# Reading the acidic helices of DNA gyrase subunit A

One aspartate draws a crowd here. It sits on a helix of DNA gyrase subunit A from *Burkholderia multivorans*, with more acidic residues close by, and several side chains of a small binder converge on it. Gyrase is the bacterial enzyme that supercoils DNA, and the target may be a single domain of its A subunit.

Target sequence: LTHRIDVVRRRTVFQLRKAKDRLHLVEGLLIAILDIDEAIQLIRSSDDAATARTRLMDVFDLSELQATYILDLQLPRLTKFSRLELEAERDELKERIDYLESLLADEAKLRELVASELEATAEIIATPRRTVLI

Starting binder, 83 residues: HLSEEEKERKLRRLERVREDHREFMPEILARARAKIARVRREEGGSEEGREKIREAEERLERRKKKARETLRLFEEKFAEIRS

Folding the sequences together gives this model.
Amino acid sequence: LTHRIDVVRRRTVFQLRKAKDRLHLVEGLLIAILDIDEAIQLIRSSDDAATARTRLMDVFDLSELQATYILDLQLPRLTKFSRLELEAERDELKERIDYLESLLADEAKLRELVASELEATAEIIATPRRTVLI
Amino acid sequence: HLSEEEKERKLRRLERVREDHREFMPEILARARAKIARVRREEGGSEEGREKIREAEERLERRKKKARETLRLFEEKFAEIRS
Repeated sequence: LTHRIDVVRRRTVFQLRKAKDRLHLVEGLLIAILDIDEAIQLIRSSDDAATARTRLMDVFDLSELQATYILDLQLPRLTKFSRLELEAERDELKERIDYLESLLADEAKLRELVASELEATAEIIATPRRTVLI
Repeated sequence: HLSEEEKERKLRRLERVREDHREFMPEILARARAKIARVRREEGGSEEGREKIREAEERLERRKKKARETLRLFEEKFAEIRS
């Protein structure tokens, strides 16, 4: 049990870092689409990626990671983002981050998660499956 | 047969998302204003600096307009879900 708890804690730390990284990128997209025409113009008018990155960072106040992510997108993909869908993703990520942080702050909550996962696994294994073929 | 319960969950989620937008956008706009103030202090005495400031102020106004338009999109989505 103690070993499984440690495994789940390490998984939670990894998931938290991944969610925070994604949130940062989503926030960069939300900033860029406030003036999508200018973002596209900066990309198209720049002689190389390094120049475009610097301009995105300066004009839109983006981090290097955010600017790099936007430059790696295909321009049609950038124009297809829905503000409401990105805002919803941001909210989902914030909620997930809050949950993951609560697991790391509360060992009882973490133990409850481990117990729930063990119960779910036992239920799947114990449940017979039947397939009817014609 | 879950449309009323599912509708209620979607509305609550959308309300939370709208409130998050109301907190996030002012922070982004405040960063832009602070950058303009910095440029004015450091480069505001030159013609080149004054042009940078004018361009940045125009960007800020465009971004403010887009942020307000997003609030209208939330209201349209509320109406769609409620119907």

That aspartate is the target's D91. The binder meets the site with two helices. Its helix 1 runs past the target's E87, D91 and E95 and on to L30 and I31. Its helix 2 faces the target's D35, E38 and F60 at one end and L84 at the other. The site therefore mixes acidic residues with greasy ones.

Structures and effects on binding alike come from a structure prediction model and its scoring of the interface; nothing here is measured. Each variant is compared with the current lead, the best design so far.

## Both helices, from D91 to E38

What if V17 on helix 1 and R59 on helix 2 change together, as V17H + R59V? Predicted affinity falls sharply, and the starting design stays in the lead. In that lead, V17 packs against the target's E87, A88 and D91, while R59 packs on E38 and V59 and forms a salt bridge with E38. The model finds no reliable placement for the variant. Valine at 59 cannot pair with E38, which may contribute, but the two replacements are not separated.

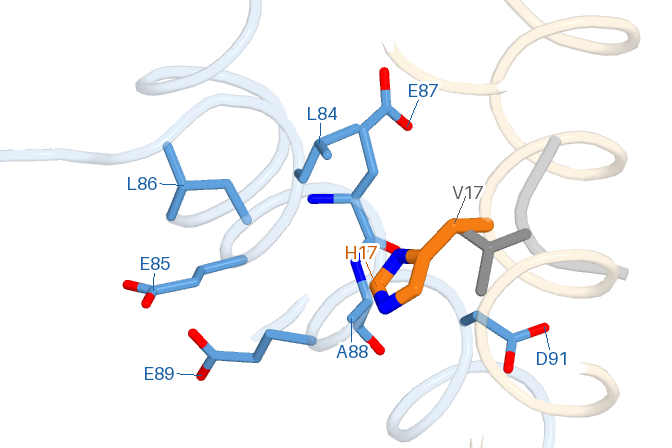
V17H in orange over the old side chain in gray, laid onto the earlier design's pose, with target residues including E87, A88 and D91 in blue. Only one of the repeated predictions is pictured each time, with dashes for its possible hydrogen bonds; a bond that most other predictions lack is treated as absent in the text.

How does helix 1 take a reversal of charge, D20K? Badly: the replacement is expected to reduce affinity by a large margin, and the lead is unchanged. D20 lies near the target's D91, a like charge, but also forms a salt bridge with K94. The variant has no dependable pose. A likely problem is that lysine sets a positive charge against K94 instead of pairing with it.

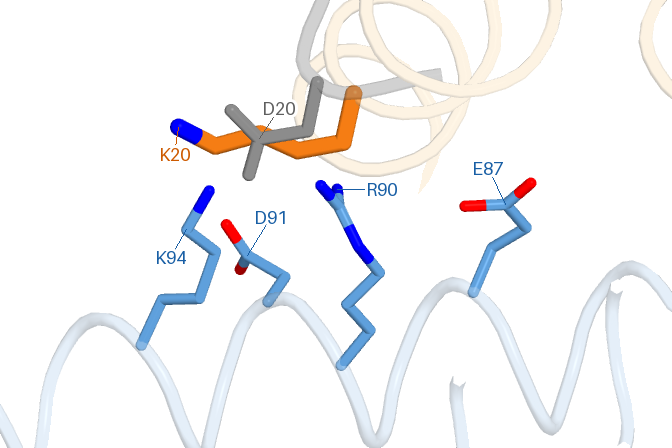
D20K, with the target's E87, R90, D91 and K94.

Can helix 2 accept R59Y + K66Q? Predicted affinity drops steeply, so neither replacement is kept. The arginine's partners are the target's E38 and V59, and K66 packs on L34. With the variant's pose uncertain, its new contacts can't be read. Tyrosine lacks the positive charge that meets E38, a plausible cause, though K66Q may share the blame.

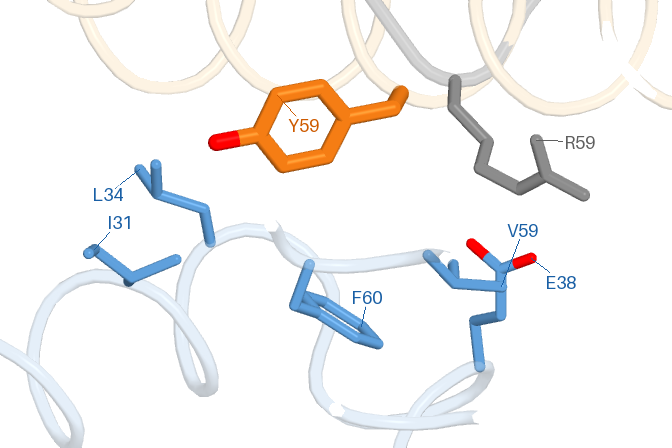
R59Y laid onto the earlier design's pose, with target residues including E38, V59 and F60.

And if R59 alone becomes an aromatic, R59F? The variant is again expected to bind far more weakly, and the lead holds. This time nothing else changes, so the loss belongs to position 59. Phenylalanine could still offer bulk near the target's V59, but it has no charge for E38. That missing charge is the simplest inference, although the model gives no trustworthy pose to confirm it.

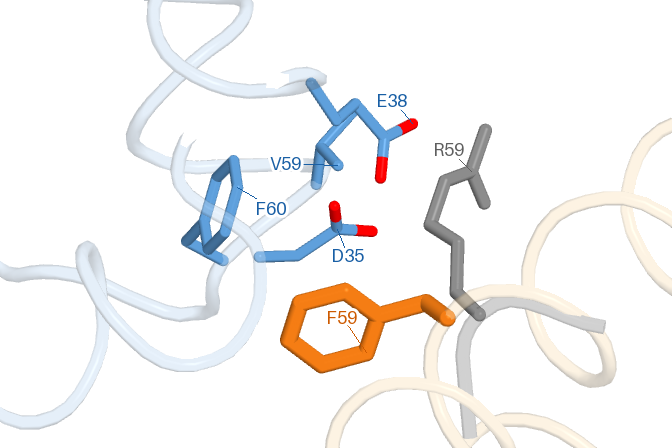
R59F laid onto the earlier design's pose, with the target's D35, E38, V59 and F60.

## From D91 and E95 to the end of helix 2

What does R16Y do on helix 1? Predicted affinity falls, though less drastically, and R16 stays. The arginine packs on the target's D91 and forms salt bridges with both D91 and E95. Tyrosine only grazes D91. The binder's K35 gains a salt bridge with the target's D58, but this does not appear to make up for the charge pairing lost at position 16.

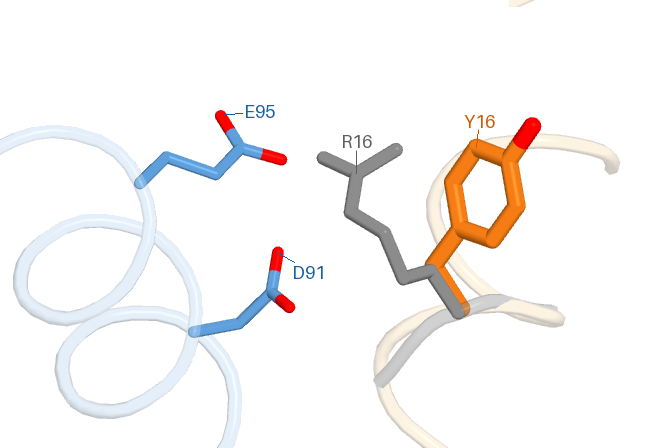
R16Y, with the target's D91 and E95.

Next, one replacement on each helix: how does R31F + L73A fare? Much worse in the prediction, and the lead is not replaced. R31 has only a marginal contact with the target's D61, whereas L73 packs on L84. The variant's placement is too uncertain to interpret. Alanine offers less greasy surface to L84, which may matter, but the pair cannot be untangled.

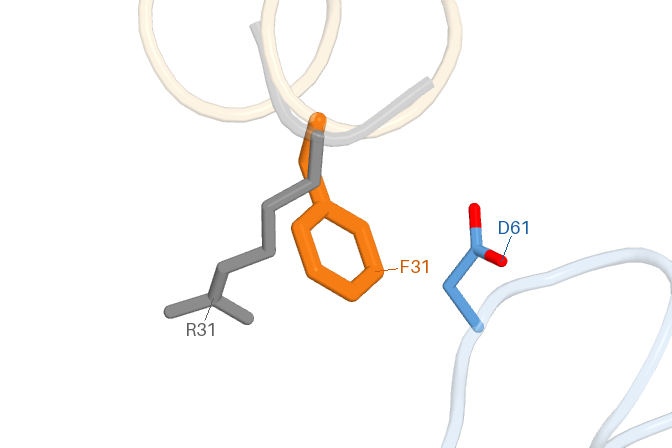
R31F, with the target's D61.

Are milder swaps on helix 2 safer, as in R63K + F74L? Not by this model: a large loss of affinity is predicted, and both original residues remain. R63 packs on the target's L34 and F60, and its side chain hydrogen-bonds to the backbone of V59. F74 packs on L84 and E87. Lysine keeps the charge and leucine stays greasy, so perhaps the specific shapes of arginine and phenylalanine count. With no settled pose, neither replacement can be singled out.

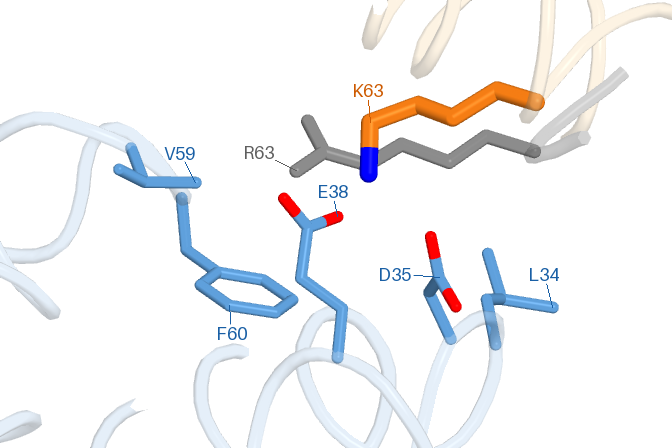
R63K, with target residues including L34, V59 and F60.

What if a side chain near the end of helix 2 is removed altogether, K77G? The replacement is expected to reduce affinity greatly, and K77 is retained. Yet K77 makes only slight contact with the target's L84. So small a contact does not explain so large an effect, and the variant's unreliable pose offers no further clue.

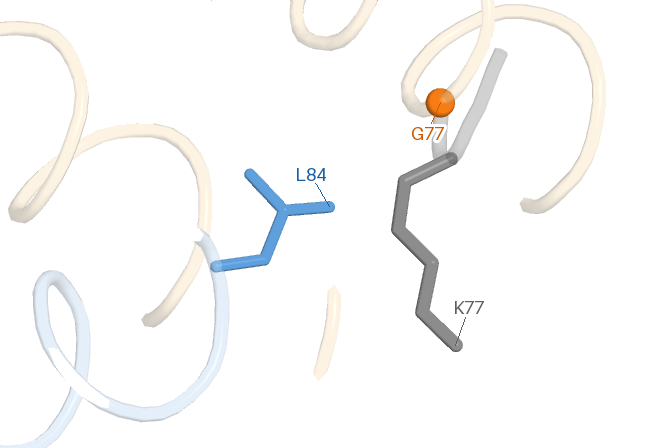
K77G laid onto the earlier design's pose, with the target's L84.

## The F24 contacts and the D35 loop

Does helix 1 need its aromatic at position 24, or will F24S do? Predicted affinity falls heavily, and the phenylalanine stays. F24 packs on the target's E27, L30 and R90. Serine is small and polar, so it probably cannot fill that space, and the model no longer places the binder with confidence.

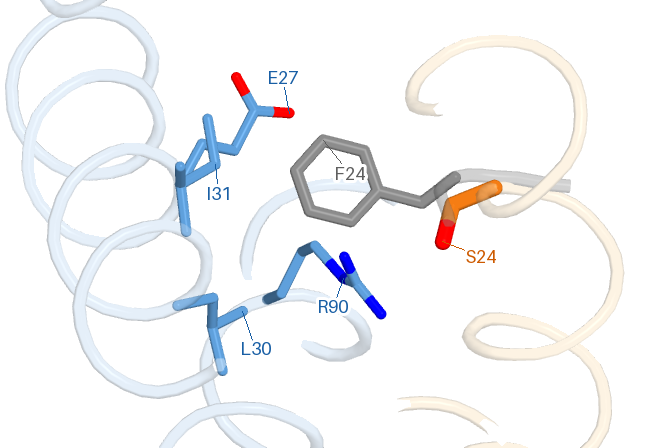
F24S, with the target's E27, L30, I31 and R90.

Over on helix 2, can R62Y work beside the target's loop? The predicted loss is again large, and the current lead is untouched. R62 packs on the target's D35 and forms salt bridges with D35 and E38. Tyrosine is neutral, so two acidic residues would lose their partner, a reasonable inference for a variant with no clear pose.

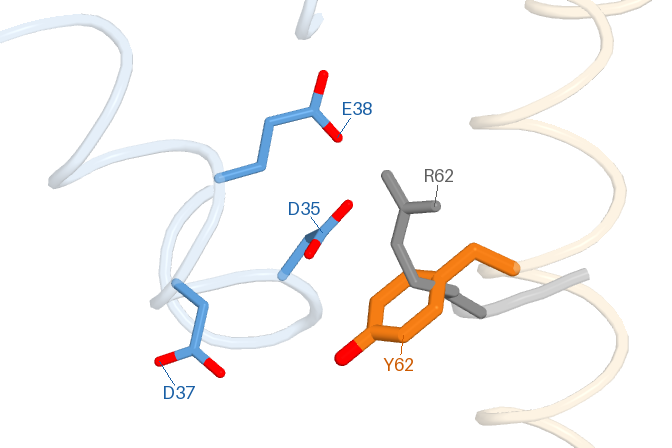
R62Y, with the target's D35, D37 and E38.

Would aliphatic side chains do better, in R62L + L73I? No; predicted affinity drops far below the lead's, and neither replacement carries forward. Leucine has no charge to offer the target's D35 and E38. Isoleucine resembles the leucine that packs on L84, but its effect is not isolated, and the pose is again unreliable.

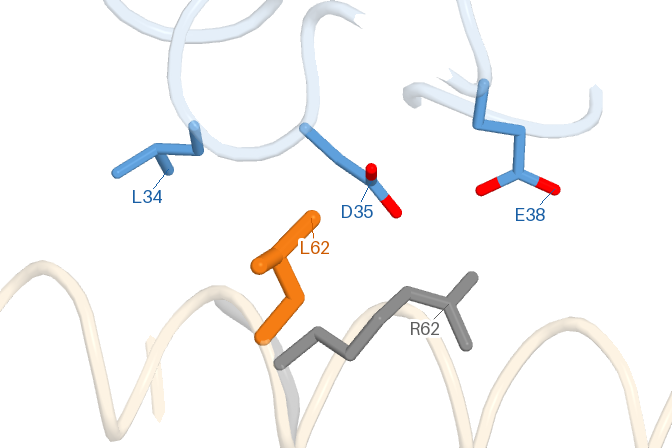
R62L laid onto the earlier design's pose, with the target's L34, D35 and E38.

## Near L34, and back to R16

What does a slightly larger, polar residue do on helix 2, as A67N? Affinity is predicted to decrease, and A67 stays. Both alanine and asparagine just brush the target's L34, so the listed contacts barely change. Polarity beside a leucine might be unfavorable, but the contacts alone don't settle it.

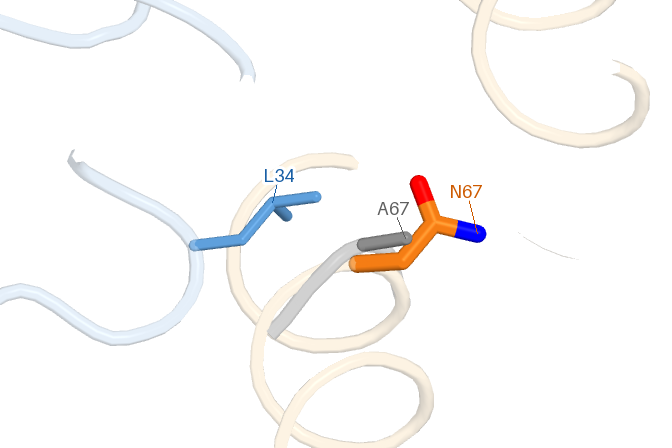
A67N, with the target's L34.

Can a neutral but polar residue stand in for R16, in R16Q + E69K? The pair is expected to weaken binding, and the lead remains as it was. Q16 has no stable contact with the target, where R16 has D91 and E95. Position 69 touches nothing steadily before or after. The model also places the binder differently, so the comparison is loose, but losing the positive charge is a fair suspect.

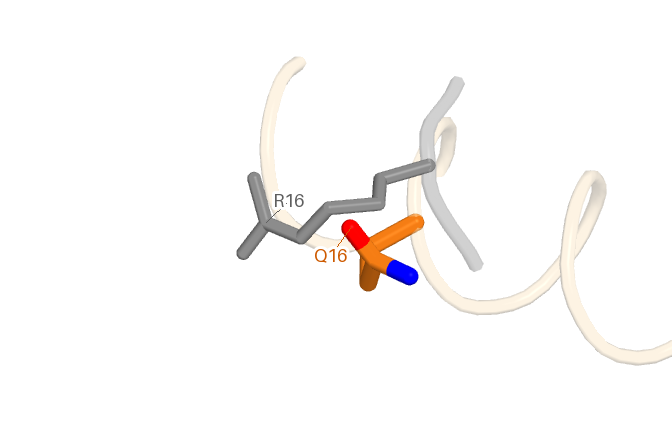
R16Q on the new pose with the old binder laid over it, with no target residue near enough to be drawn.

## R90, D91 and E92

What if position 20 becomes small and neutral, D20S? Predicted affinity rises, and D20S becomes part of the new current lead. The salt bridge with the target's K94 goes, but so does the negative charge near D91. S20 hydrogen-bonds to the target's R90 through both its side chain and its backbone. A small, uncharged residue probably suits a spot with charges of both signs nearby.

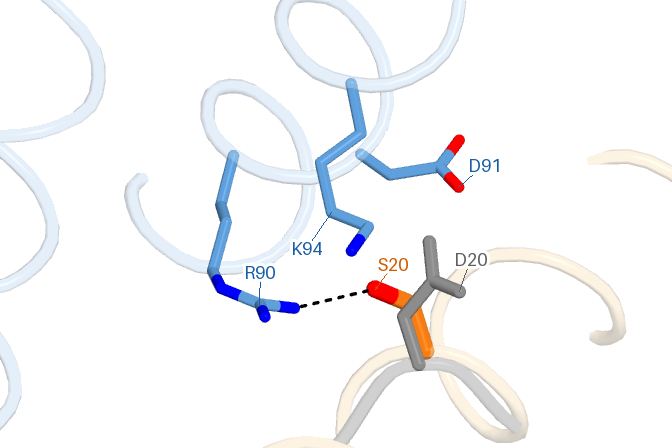
D20S, with the target's R90, D91 and K94.

Do close relatives work on helix 1, in R13K + H21Q? Predicted affinity falls, so the lead keeps R13 and H21. In this lead R13 forms a salt bridge with the target's E92, and K13 does the same. H21 both packs on and hydrogen-bonds to E87, while Q21 only packs. The lost hydrogen bond may contribute, but the pair leaves each residue's share unknown.

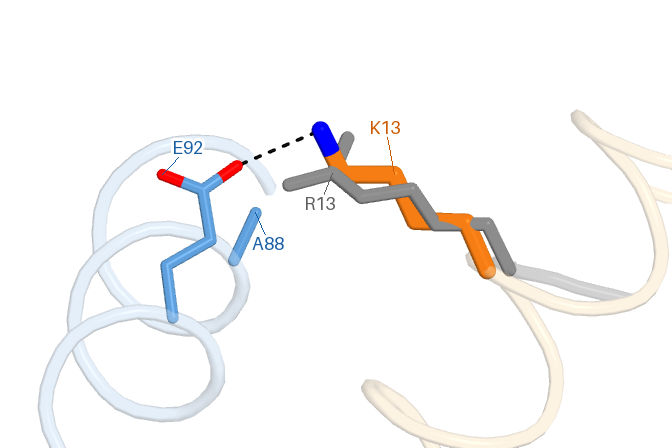
R13K, with the target's A88 and E92.

## I31 and its neighbors

What happens when helix 1 takes P26E + I28V? Affinity is predicted to improve, and both replacements join the lead. Position 26 has no steady target contact either way. V28, slightly smaller than isoleucine, still packs on the target's I31. Elsewhere, F24 now reaches I31 too, and R13 gains a salt bridge with D91 and a side-chain hydrogen bond to the backbone of A88. These gains fit the result, but don't show which replacement brings them.

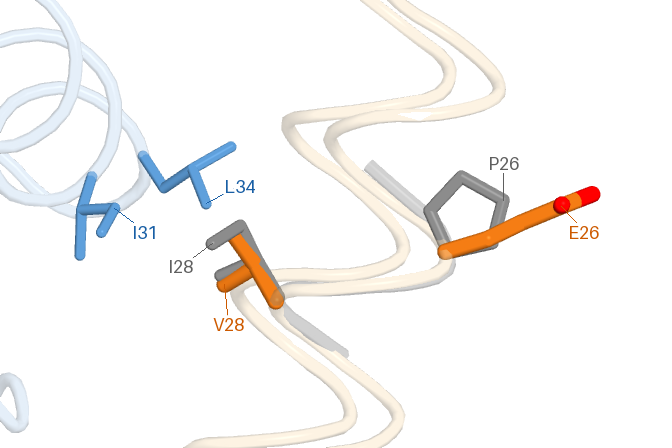
I28V and P26E, with the target's I31 and L34.

Could F24 give way to a charged partner for R90, as F24D? This is expected to cut affinity severely, and F24 stays. D24 does form a salt bridge with the target's R90 and packs on it, but the packing on E27, L30 and I31 is gone. R13 also loses its hydrogen bond to the backbone of A88. One new charge pair seemingly cannot replace a large aromatic among greasy neighbors.

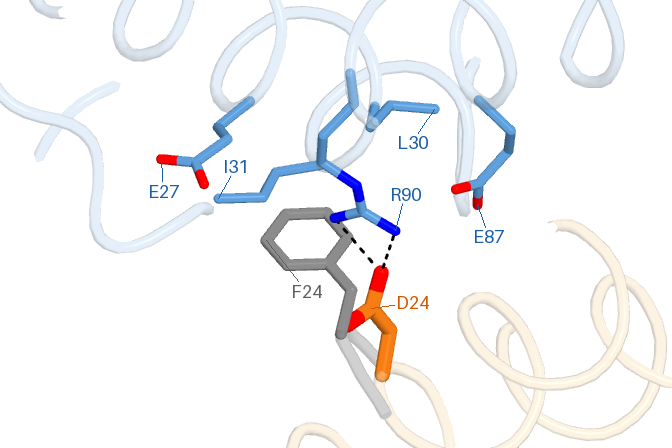
F24D, with the target's E27, L30, I31, E87 and R90.

## L34, R83 and L84

What of R18Q + K66G, one replacement on each helix? Predicted affinity rises, and both enter the lead. Position 18 makes no steady target contact before or after. K66 packs on the target's L34, while G66 scarcely meets L34 and R83. T70 stops packing on R83, but K77 now packs on L84. Less positive charge near R83 may help, though the contacts explain the gain only partly and the two replacements are not separated.

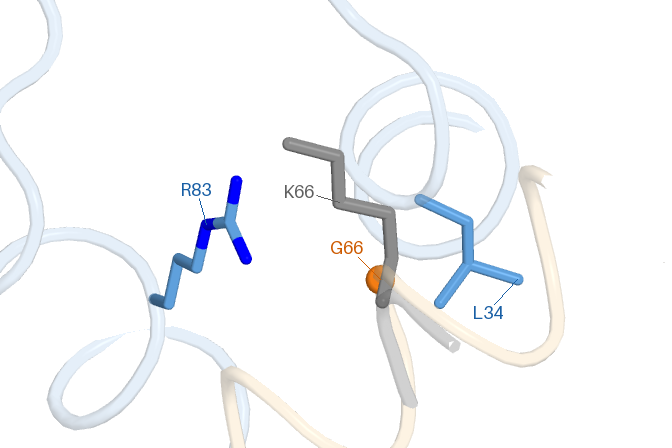
K66G, with the target's L34 and R83.

Would a bigger aromatic improve the greasy contact on helix 2, L73W? Predicted affinity falls sharply, and L73 is kept. The leucine packs on the target's K80, R83 and L84; the tryptophan packs only on L84. The binder's E76 also loses its salt bridge with K80. Tryptophan is probably too large to fit here without disturbing its neighbors.

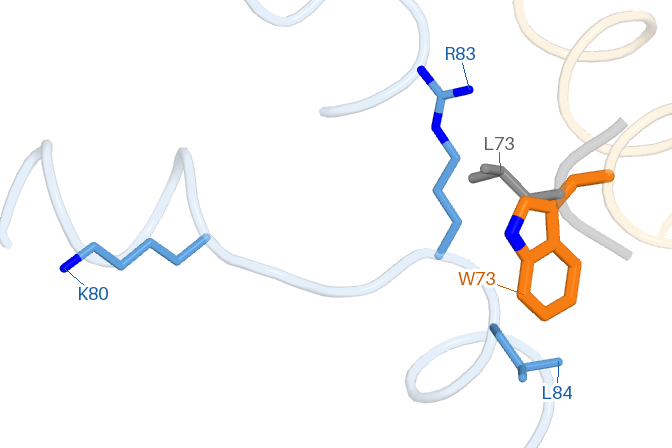
L73W, with the target's K80, R83 and L84.

The overall best is therefore the lead carrying D20S, P26E, I28V, R18Q and K66G. Its predicted affinity is far above the starting design's, and its modelled interface is confident.

Final binder: HLSEEEKERKLRRLERVQESHREFMEEVLARARAKIARVRREEGGSEEGREKIREAEERLERRKKGARETLRLFEEKFAEIRS

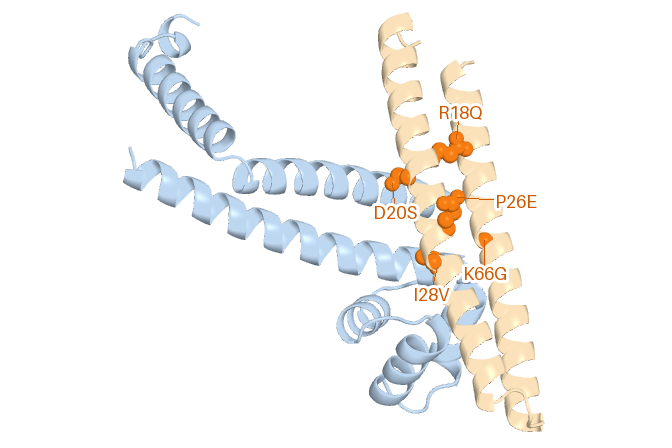
The whole final complex, with the target in pale blue, the binder in pale orange and the side chains that differ from the start as orange spheres.

## What this target wants from a binder

The predictions favor positive charge facing the target's acidic residues. On helix 2, arginine at 59 and 62 serves E38 and D35; phenylalanine at 59 and tyrosine at 62 each fail alone, and the other neutral choices fail in pairs. On helix 1, arginine at 16 serves D91 and E95, and neutral substitutes there are best avoided.

They also favor well-fitted greasy contacts. Position 24 wants its large aromatic against E27, L30, I31 and R90; serine and aspartate both cost a great deal. Position 73 wants leucine near L84: tryptophan fails alone, while alanine and isoleucine fail only in company. Valine at 28 is compatible with I31.

Position 20 favors a small, neutral serine by R90, neither the original aspartate nor a lysine. Keeping V17, H21, R63 and F74 is the cautious choice, though their replacements are tested only in pairs. K77 and A67 also look worth keeping, for reasons the contacts leave unclear. Glycine at 66 is accepted alongside R18Q, so not every contact in the starting design needs to be preserved.